# Designing a nanobody against a HigA family antidote protein

This site asks a binder to cover greasy side chains while also satisfying the polar groups among them. Its helices set leucine, isoleucine and aromatic residues beside acidic ones, and burying a carboxylate without a partner is generally costly. The target is an addiction module antidote protein of the HigA family, from Pseudomonadota, and the sequence used may cover only one domain.

Target sequence: MSIPVEDLPLIDFSDIIDPTADRTPLIHPGEILQEDFLKPLGISQYALAKAIGVSPRRINEIVKGQRGMTTDTALRLAAFFGTDPQSWLNLQNHYDMEQARDVMADILARIPHYERLAA

Starting nanobody (VHH): QVQLVESGGGLVQAGGSLRLSCAASGRTSSLKTMGWFRQAQGKEREFVATIYLNVEFLYYTNSVKGRFTISRDDATNTVYLQMNSLKPEDTAIYYCAAIKYGRYGLFPYGDVYDYWGQGTQVTVSS

This is the structural model for those sequences.
């Protein structure tokens, strides 16, 4: 006897342990900037850009995930918010590393290990 | 469900050091940040420090910069607060708190934190 898919429980899964729920979501630094800084502080992207001396387009592209966080931007954000500039770069490096792992998995698997140092 | 348990509090002389620990258990992969708040007797709870768990994004309140260091140990799901050059005004109950993924808001404000520990007393005598 098989159980049709429509007979599955209608229980909300918010409290149930799910193996995929143990994976950490990958978040672009621009989402952190927008959701954890700009929105709660009531600061517009335009006001931020003006305050730190960059174009509004740069801030908008970062927030949309279309532009990465450079050292220049990280230093300006750290000065404005009182954060450590390395923290902003750490967000970007983490994002870039996880993106690259997914894309490059087959390429990296074909790179031989240098054996003379391992011998 | 996540549970947070603080330890390491105690009595210390001014100028001394103390290390607080916050052990997280349960669905810890759901956590975005962990941080520390403190509450002195008769005062409102105030933010101390925070760390994003899967990346070293750190933030400290100004009164502890250069004296306190927040860190984590991935192997034990534990966040630490190393407190150096302690002053009598650092005396407070220190609370560990955490924000889960999907929650937004400014991390110095306590109302965005989903989980709280019971607190550990730190007393700095002159």
């Amino acid at each position: 006897m098989s159980i049709p898919v429509e007979d599955l429980p209608l229980i909300d899964f918010s409290d149930i342990i799910d193996p995929t729920a143990d994976r950490t979501p990958l978040i672009h630094p621009g989402e952190i900037l927008q959701e954890d800084f700009l929105k709660p502080l009531g600061i517009s992207q335009y006001a931020l850009a003006k305050a730190i001396g960059v174009s509004p387009r740069r801030i908008n592209e970062i927030v949309k995930g279309q532009r990465g966080m450079t050292t220049d931007t990280a230093l300006r954000l750290a000065a404005f918010f009182g954060t450590d500039p390395q923290s902003w770069l750490n967000l970007q490096n983490h994002y870039d590393m996880e993106q690259a792992r997914d894309v490059m998995a087959d390429i990296l698997a074909r790179i031989p290990h240098y054996e003379r140092l391992a011998a | 469900q996540v549970q947070l348990v603080e330890s390491g509090g105690g009595l210390v002389q001014a100028g001394g050091s103390l290390r607080l620990s916050c052990a997280a258990s349960g669905r810890t992969s759901s956590l975005k940040t962990m941080g520390w708040f403190r509450q002195a007797q008769g005062k409102e709870r105030e933010f101390v420090a925070t760390i994003y768990l899967n990346v070293e994004f750190l933030y400290y309140t100004n009164s502890v910069k250069g004296r306190f260091t927040i860190s984590r140990d991935d192997a034990t799901n534990t966040v630490y607060l190393q407190m150096n050059s302690l002053k009598p005004e650092d005396t407070a109950i220190y609370y560990c708190a955490a924000i889960k993924y999907g929650r937004y808001g400014l991390f110095p404000y306590g109302d965005v934190y989903d989980y709280w520990g019971q607190g550990t007393q730190v007393t700095v005598s002159s």

All structures and outcomes here come from computation, and none from an assay. Numbering is sequential along each chain, without an antibody scheme. Each round makes substitutions in the template, meaning the best design so far.

At the start, the binder's CDR2 lies against a mostly nonpolar patch that includes target Ile32, Phe37, Trp88 and Leu91. CDR3 reaches from target Thr24 to Leu41, and Lys32 of CDR1 forms a salt bridge with target Asp36.

## Round 1: V55S+Y101D

The binder is changed by V55S+Y101D, and what follows for predicted binding is severe impairment. In the template, Val55 of CDR2 rests on target Asn90, Leu91 and His94, while Tyr101 of CDR3 covers target Thr24, Pro25 and Ile27. The variant has no reliable pose. Both replacements bring small polar groups to partly nonpolar surfaces, and either could be responsible.

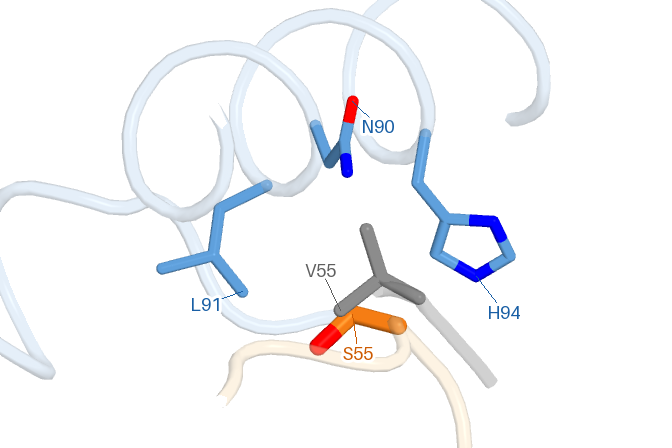
V55S beside target Asn90, Leu91 and His94, with the old side chain gray, the new one orange and target residues blue. Throughout, dashed lines are the polar contacts of just the one model drawn; the description keeps to bonds found in a majority of the models.

## Round 2: S29R

Relative to the template, S29R leaves the predicted association about the same. Ser29 of CDR1 hydrogen bonds to target Ala21 and Asp22 and also lies against Asp22. Arginine keeps only the bond to the Ala21 backbone, which suggests that the Asp22 contacts contribute little. The template stays.

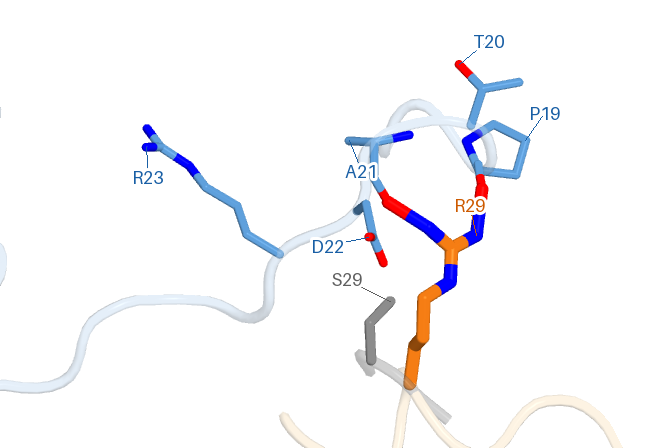
S29R beside the target stretch from Pro19 to Arg23.

## Round 3: P108R

The P108R variant is predicted to associate more readily than the template. Pro108 of CDR3 has no persistent contact with the target, and arginine only grazes target Leu41. Binder Ser29 meanwhile loses its hold on target Asp22. These contacts do not explain the gain, though removing proline may let the loop settle differently. P108R is carried forward.

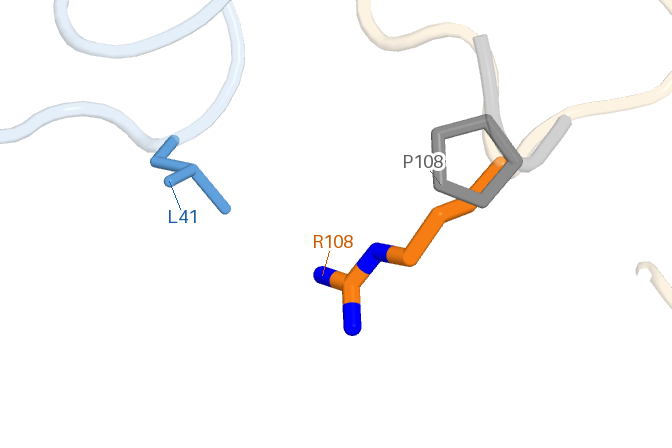
P108R near target Leu41.

## Round 4: N54A+Y59F+G105L

With N54A+Y59F+G105L, predicted binding is badly impaired. In the template's CDR2, Asn54 sits against target Thr24 and Tyr59 against target Thr83, while Gly105 of CDR3 skims target Glu35, Asp36 and Pro40. No dependable pose emerges for the variant. Leucine may crowd a place where the loop passes close to acidic residues, but its effect cannot be separated from trimming Asn54 or removing the Tyr59 hydroxyl.

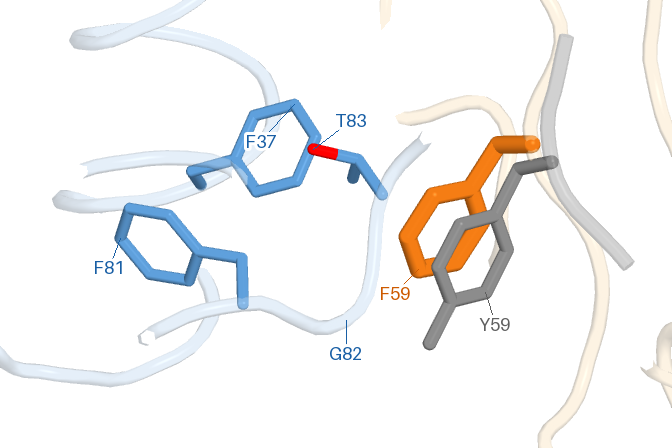
Y59F with target Phe37, Phe81, Gly82 and Thr83.

## Round 5: Y52R

Y52R greatly weakens the predicted association. Tyr52 of CDR2 lays its ring on target Ile32 and hydrogen bonds to target Asp36. Arginine could in principle pair with that aspartate, yet the variant finds no convincing pose. A flexible, charged chain is probably a poor stand-in for a ring that offers both a nonpolar face and a well-placed hydroxyl.

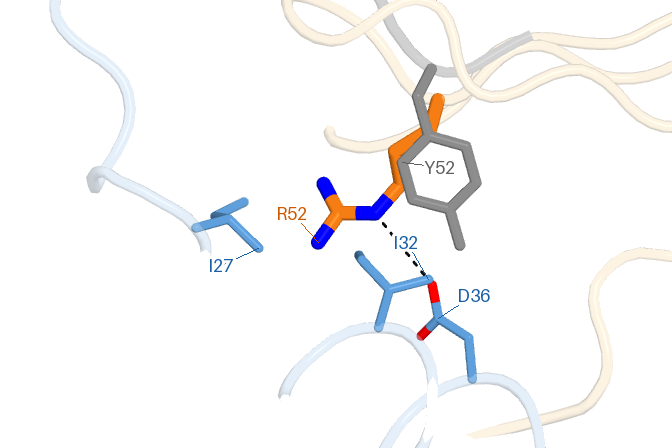
Y52R with target Ile27, Ile32 and Asp36.

## Round 6: S29N+Y101I+G105Y

The S29N+Y101I+G105Y variant is expected to associate less readily than the template. Binder residue 29 remains peripheral, trading a faint contact with target Ala21 for faint ones with Asp22 and Thr24. Ile101 keeps target Thr24 but loses Pro25 and Ile27, and Tyr105 only brushes target Asp36. The pose shifts, and binder Tyr104 loses its hydrogen bond to target Glu31. Bulk at position 105 may displace the loop, although no substitution is isolated here.

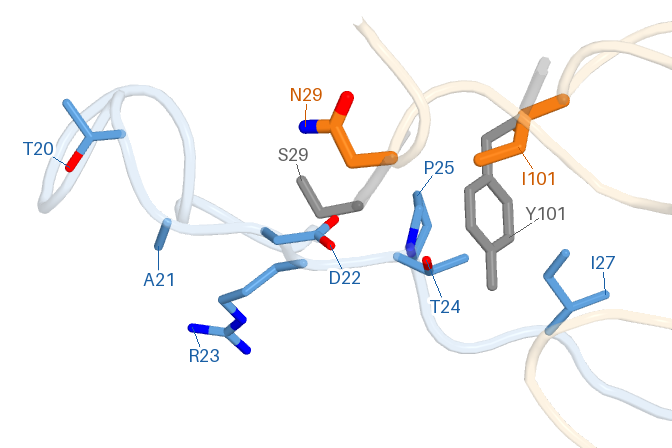
Y101I and S29N along target Thr20 to Pro25, with Ile27.

## Round 7: F57M

The binder is changed by F57M, and the predicted result is a large loss of binding. Phe57 of CDR2 nestles among target Phe37, Ser87, Trp88 and Leu91. With methionine, the complex cannot be placed with confidence. Both side chains are hydrophobic, so this aromatic-lined hollow seems to need the breadth and rigidity of a ring as well.

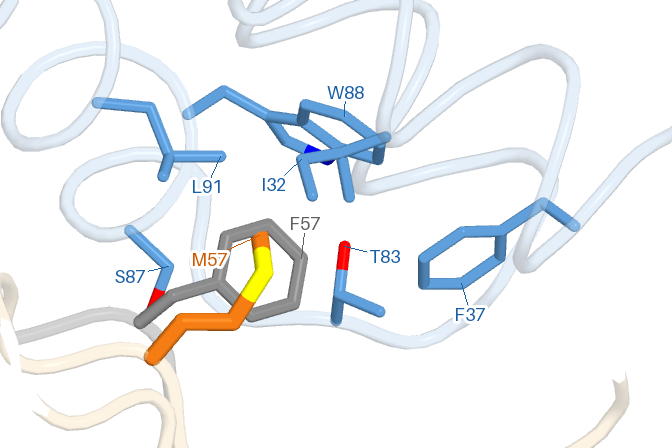
F57M among target Ile32, Phe37, Thr83, Ser87, Trp88 and Leu91.

## Round 8: L106F

Relative to the template, L106F strengthens the predicted association. Leu106 of CDR3 lies on target Pro40 and Leu41, whereas phenylalanine contacts Leu41 and Phe37. The larger ring plausibly fills this nonpolar corner better and gains an aromatic neighbor. L106F joins the template.

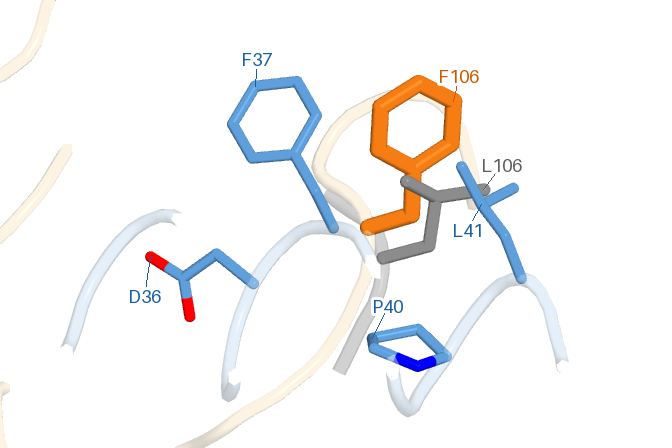
L106F with target Asp36, Phe37, Pro40 and Leu41.

## Round 9: L58E

The L58E variant is predicted to associate less readily than the template. Residue 58 of CDR2 hydrogen bonds to target Ser87 through its backbone, and glutamate preserves that bond, so the contacts leave the loss unexplained. Added negative charge may be unwelcome near an acidic target, or leucine may help support the binder's own structure.

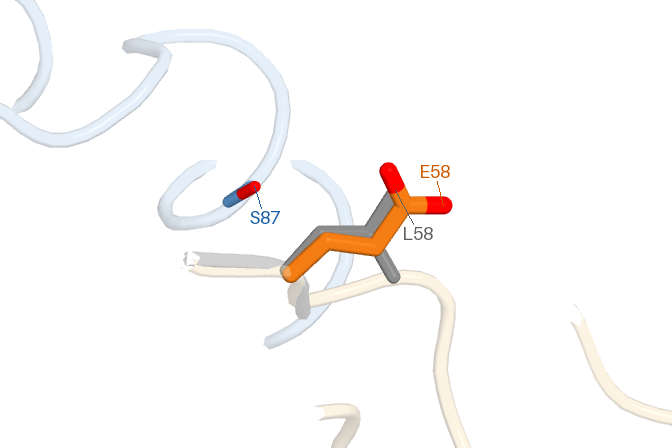
L58E beside target Ser87.

## Round 10: Y52S

With Y52S, predicted binding suffers severely, and no reliable pose remains. Serine retains a hydroxyl but is probably too short to bring it to target Asp36, and it has no ring to cover target Ile32. Together with Y52R, this suggests that hydrogen bonding ability alone is insufficient at this CDR2 position.

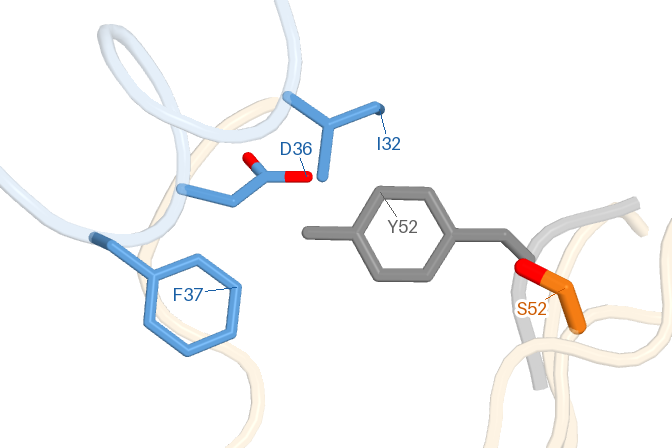
Y52S with target Ile32, Asp36 and Phe37.

## Round 11: Y52F+Y101W+Y104F

Y52F+Y101W+Y104F weakens the predicted association. Phe52 still covers target Ile32 but cannot hydrogen bond to Asp36. In CDR3, Phe104 lies on target Glu31 and Glu35 without the tyrosine's bond to Glu31, while Trp101 keeps target Thr24, Pro25 and Ile27. Binder Gly105 gains a backbone bond to Asp36, and binder Phe57 loses contact with target Thr83. Removing hydroxyls from beside carboxylates is a plausible cause, though the blame cannot be divided.

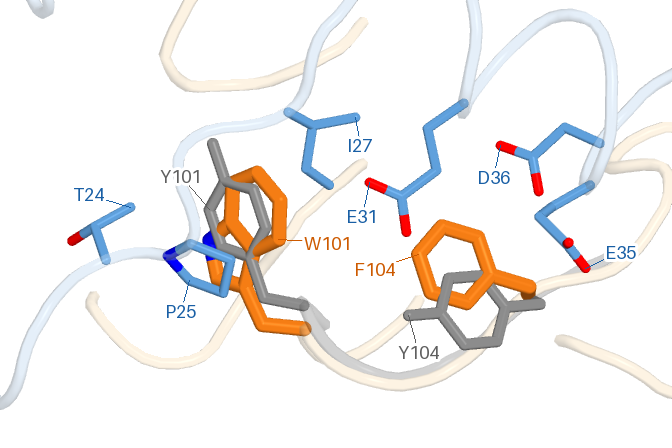
Y101W and Y104F with target Thr24, Pro25, Ile27, Glu31, Glu35 and Asp36.

## Round 12: Y109F

The Y109F variant is expected to associate about as readily as the template. Tyr109 of CDR3 lightly touches target Pro40 and Leu41, and phenylalanine settles more closely on Leu41. The hydroxyl appears dispensable at this nonpolar edge, but the closer contact brings no clear gain. The template is unchanged.

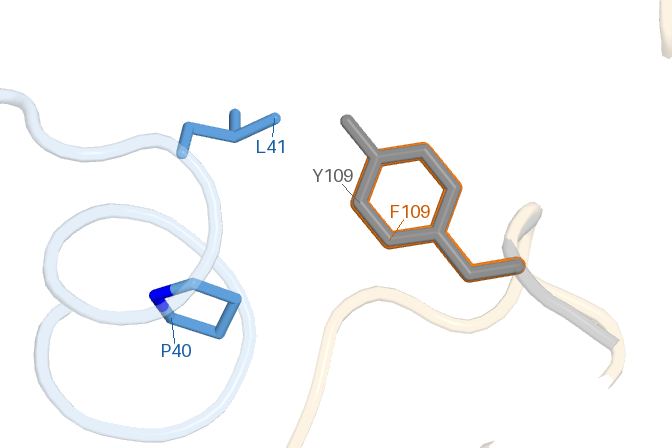
Y109F beside target Pro40 and Leu41.

## Round 13: Y101W

The binder is changed by Y101W, with no net effect on predicted binding. Tryptophan keeps the tyrosine's contacts with target Pro25 and Ile27 and gives up Thr24. This surface evidently accepts a larger ring without rewarding it, so the template stays. The loss in round 11 therefore more likely involves Y52F, Y104F or both.

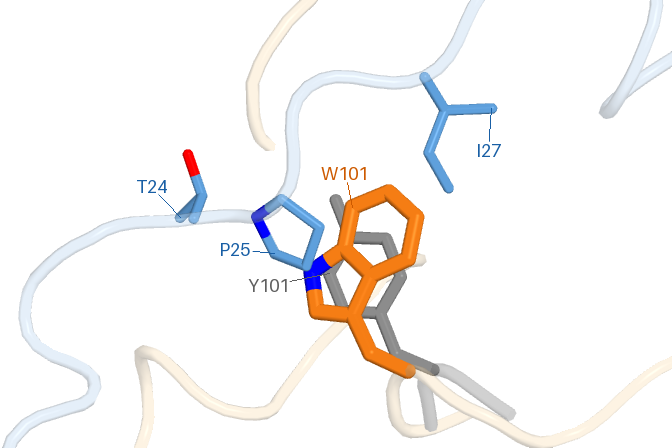
Y101W over target Thr24, Pro25 and Ile27.

## Round 14: N54F+Y109F

Relative to the template, N54F+Y109F strengthens the predicted association. Asn54 contacts only target Thr24, to which it hydrogen bonds. Phenylalanine gives up the bond but spreads across target Thr24, Ile27, Leu91 and His94. Phe109 again settles on target Leu41. Since Y109F alone makes little difference on this same template, the gain probably comes from Phe54 covering more nonpolar surface. Both substitutions are carried forward.

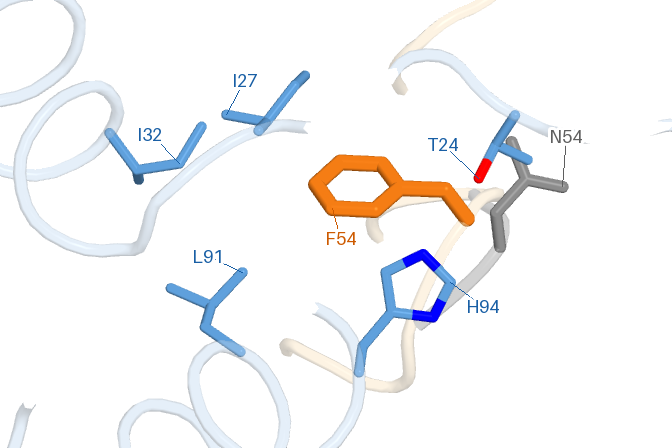
N54F among target Thr24, Ile27, Ile32, Leu91 and His94.

## Round 15: T33A+V112L+D114A

The T33A+V112L+D114A variant is predicted to associate more readily than the template. Position 33 is in CDR1 and the others are in CDR3, and none holds a lasting contact with the target before or after. Elsewhere, binder Tyr52 gains contact with target Leu91, and binder Tyr59 loses target Gly82. The benefit may be indirect, through loop shape or reduced negative charge, and cannot be assigned to one substitution. All three enter the template.

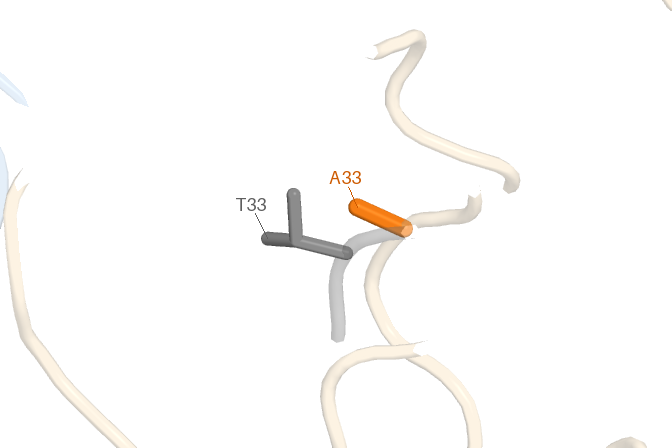
T33A, with no target residue close enough to be drawn.

## Round 16: Y101K+G110E

With Y101K+G110E, predicted binding is essentially unchanged. Lys101 leaves target Pro25 and Ile27 and instead hydrogen bonds to the backbone of target Arg23. CDR3 position 110 has no steady contact as either residue. Binder Phe109 picks up target Pro40, while binder Phe57 and Phe107 lose target Thr83 and Phe37, respectively. Gains and losses may offset each other, and the template is retained.

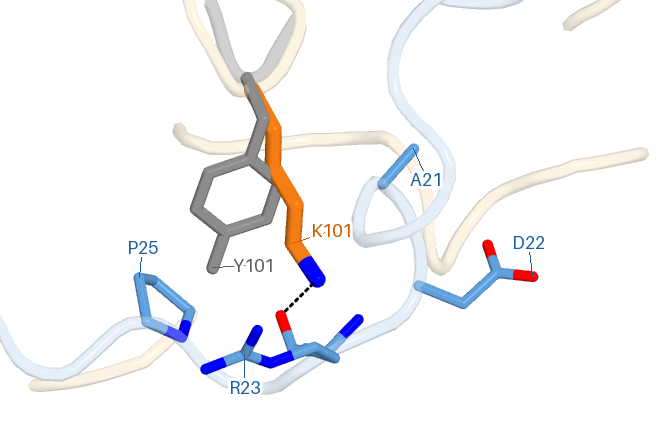
Y101K near target Ala21, Asp22, Arg23 and Pro25, with the old binder laid onto the new pose.

## Round 17: Y101K+R103K+G110E

Y101K+R103K+G110E does not appreciably alter the predicted association. This time Lys101 only grazes target Asp22 and Thr24. Lys103 of CDR3 stays as loosely in touch with target Asp36 as the arginine it replaces, Glu110 has no lasting contact, and binder Phe109 again reaches target Pro40. With neither a ring nor the Arg23 bond evidently needed, position 101 looks fairly permissive in this background. The template stays.

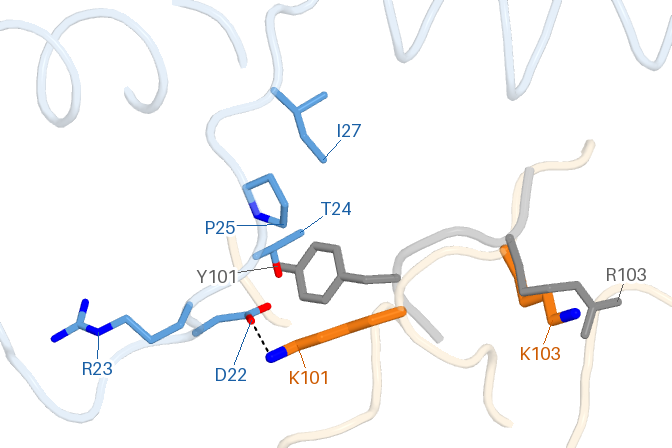
Y101K and R103K with target Asp22, Arg23, Thr24, Pro25 and Ile27.

## The final design

The best design is the one from round 15, carrying T33A+N54F+L106F+P108R+Y109F+V112L+D114A. It is predicted to bind far better than the starting nanobody, and its interface is modelled with confidence.

Final sequence: QVQLVESGGGLVQAGGSLRLSCAASGRTSSLKAMGWFRQAQGKEREFVATIYLFVEFLYYTNSVKGRFTISRDDATNTVYLQMNSLKPEDTAIYYCAAIKYGRYGFFRFGDLYAYWGQGTQVTVSS

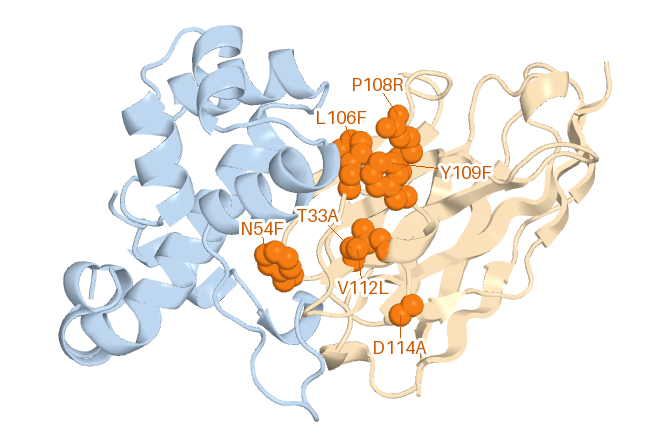
The whole final complex, with the target pale blue, the binder pale orange and side chains that differ from the start as orange spheres.

## What this target wants from a binder

The predictions favor aromatic rings on the target's nonpolar surface. Binder Phe57 fills the hollow by target Phe37, Trp88 and Leu91, while Phe54 and Val55 cover the area around Leu91 and His94. In CDR3, Phe106 lies across target Phe37, Pro40 and Leu41, with Phe107 also on Phe37.

Beside the acidic residues, they favor keeping polar partners: binder Tyr52 and Lys32 for target Asp36, and Tyr104 for target Glu31. Tyr52 appears especially well suited because its ring also covers target Ile32 and Leu91. The backbone of binder residues 56 and 58 bonds to target Asn90 and Ser87, and framework Lys65 reaches the backbone of target Gly82.

Binder positions 29, 101 and 109 accept some variation. Arg108 and the combination of Ala33, Leu112 and Ala114 improve predicted binding with little or no direct contact.

The predictions argue against arginine or serine at binder position 52, methionine at 57 and glutamate at 58. Bulky residues at 105, loss of the hydroxyls at 52 and 104, and Ser55 with Asp101 also warrant caution, although that evidence comes only from combined substitutions.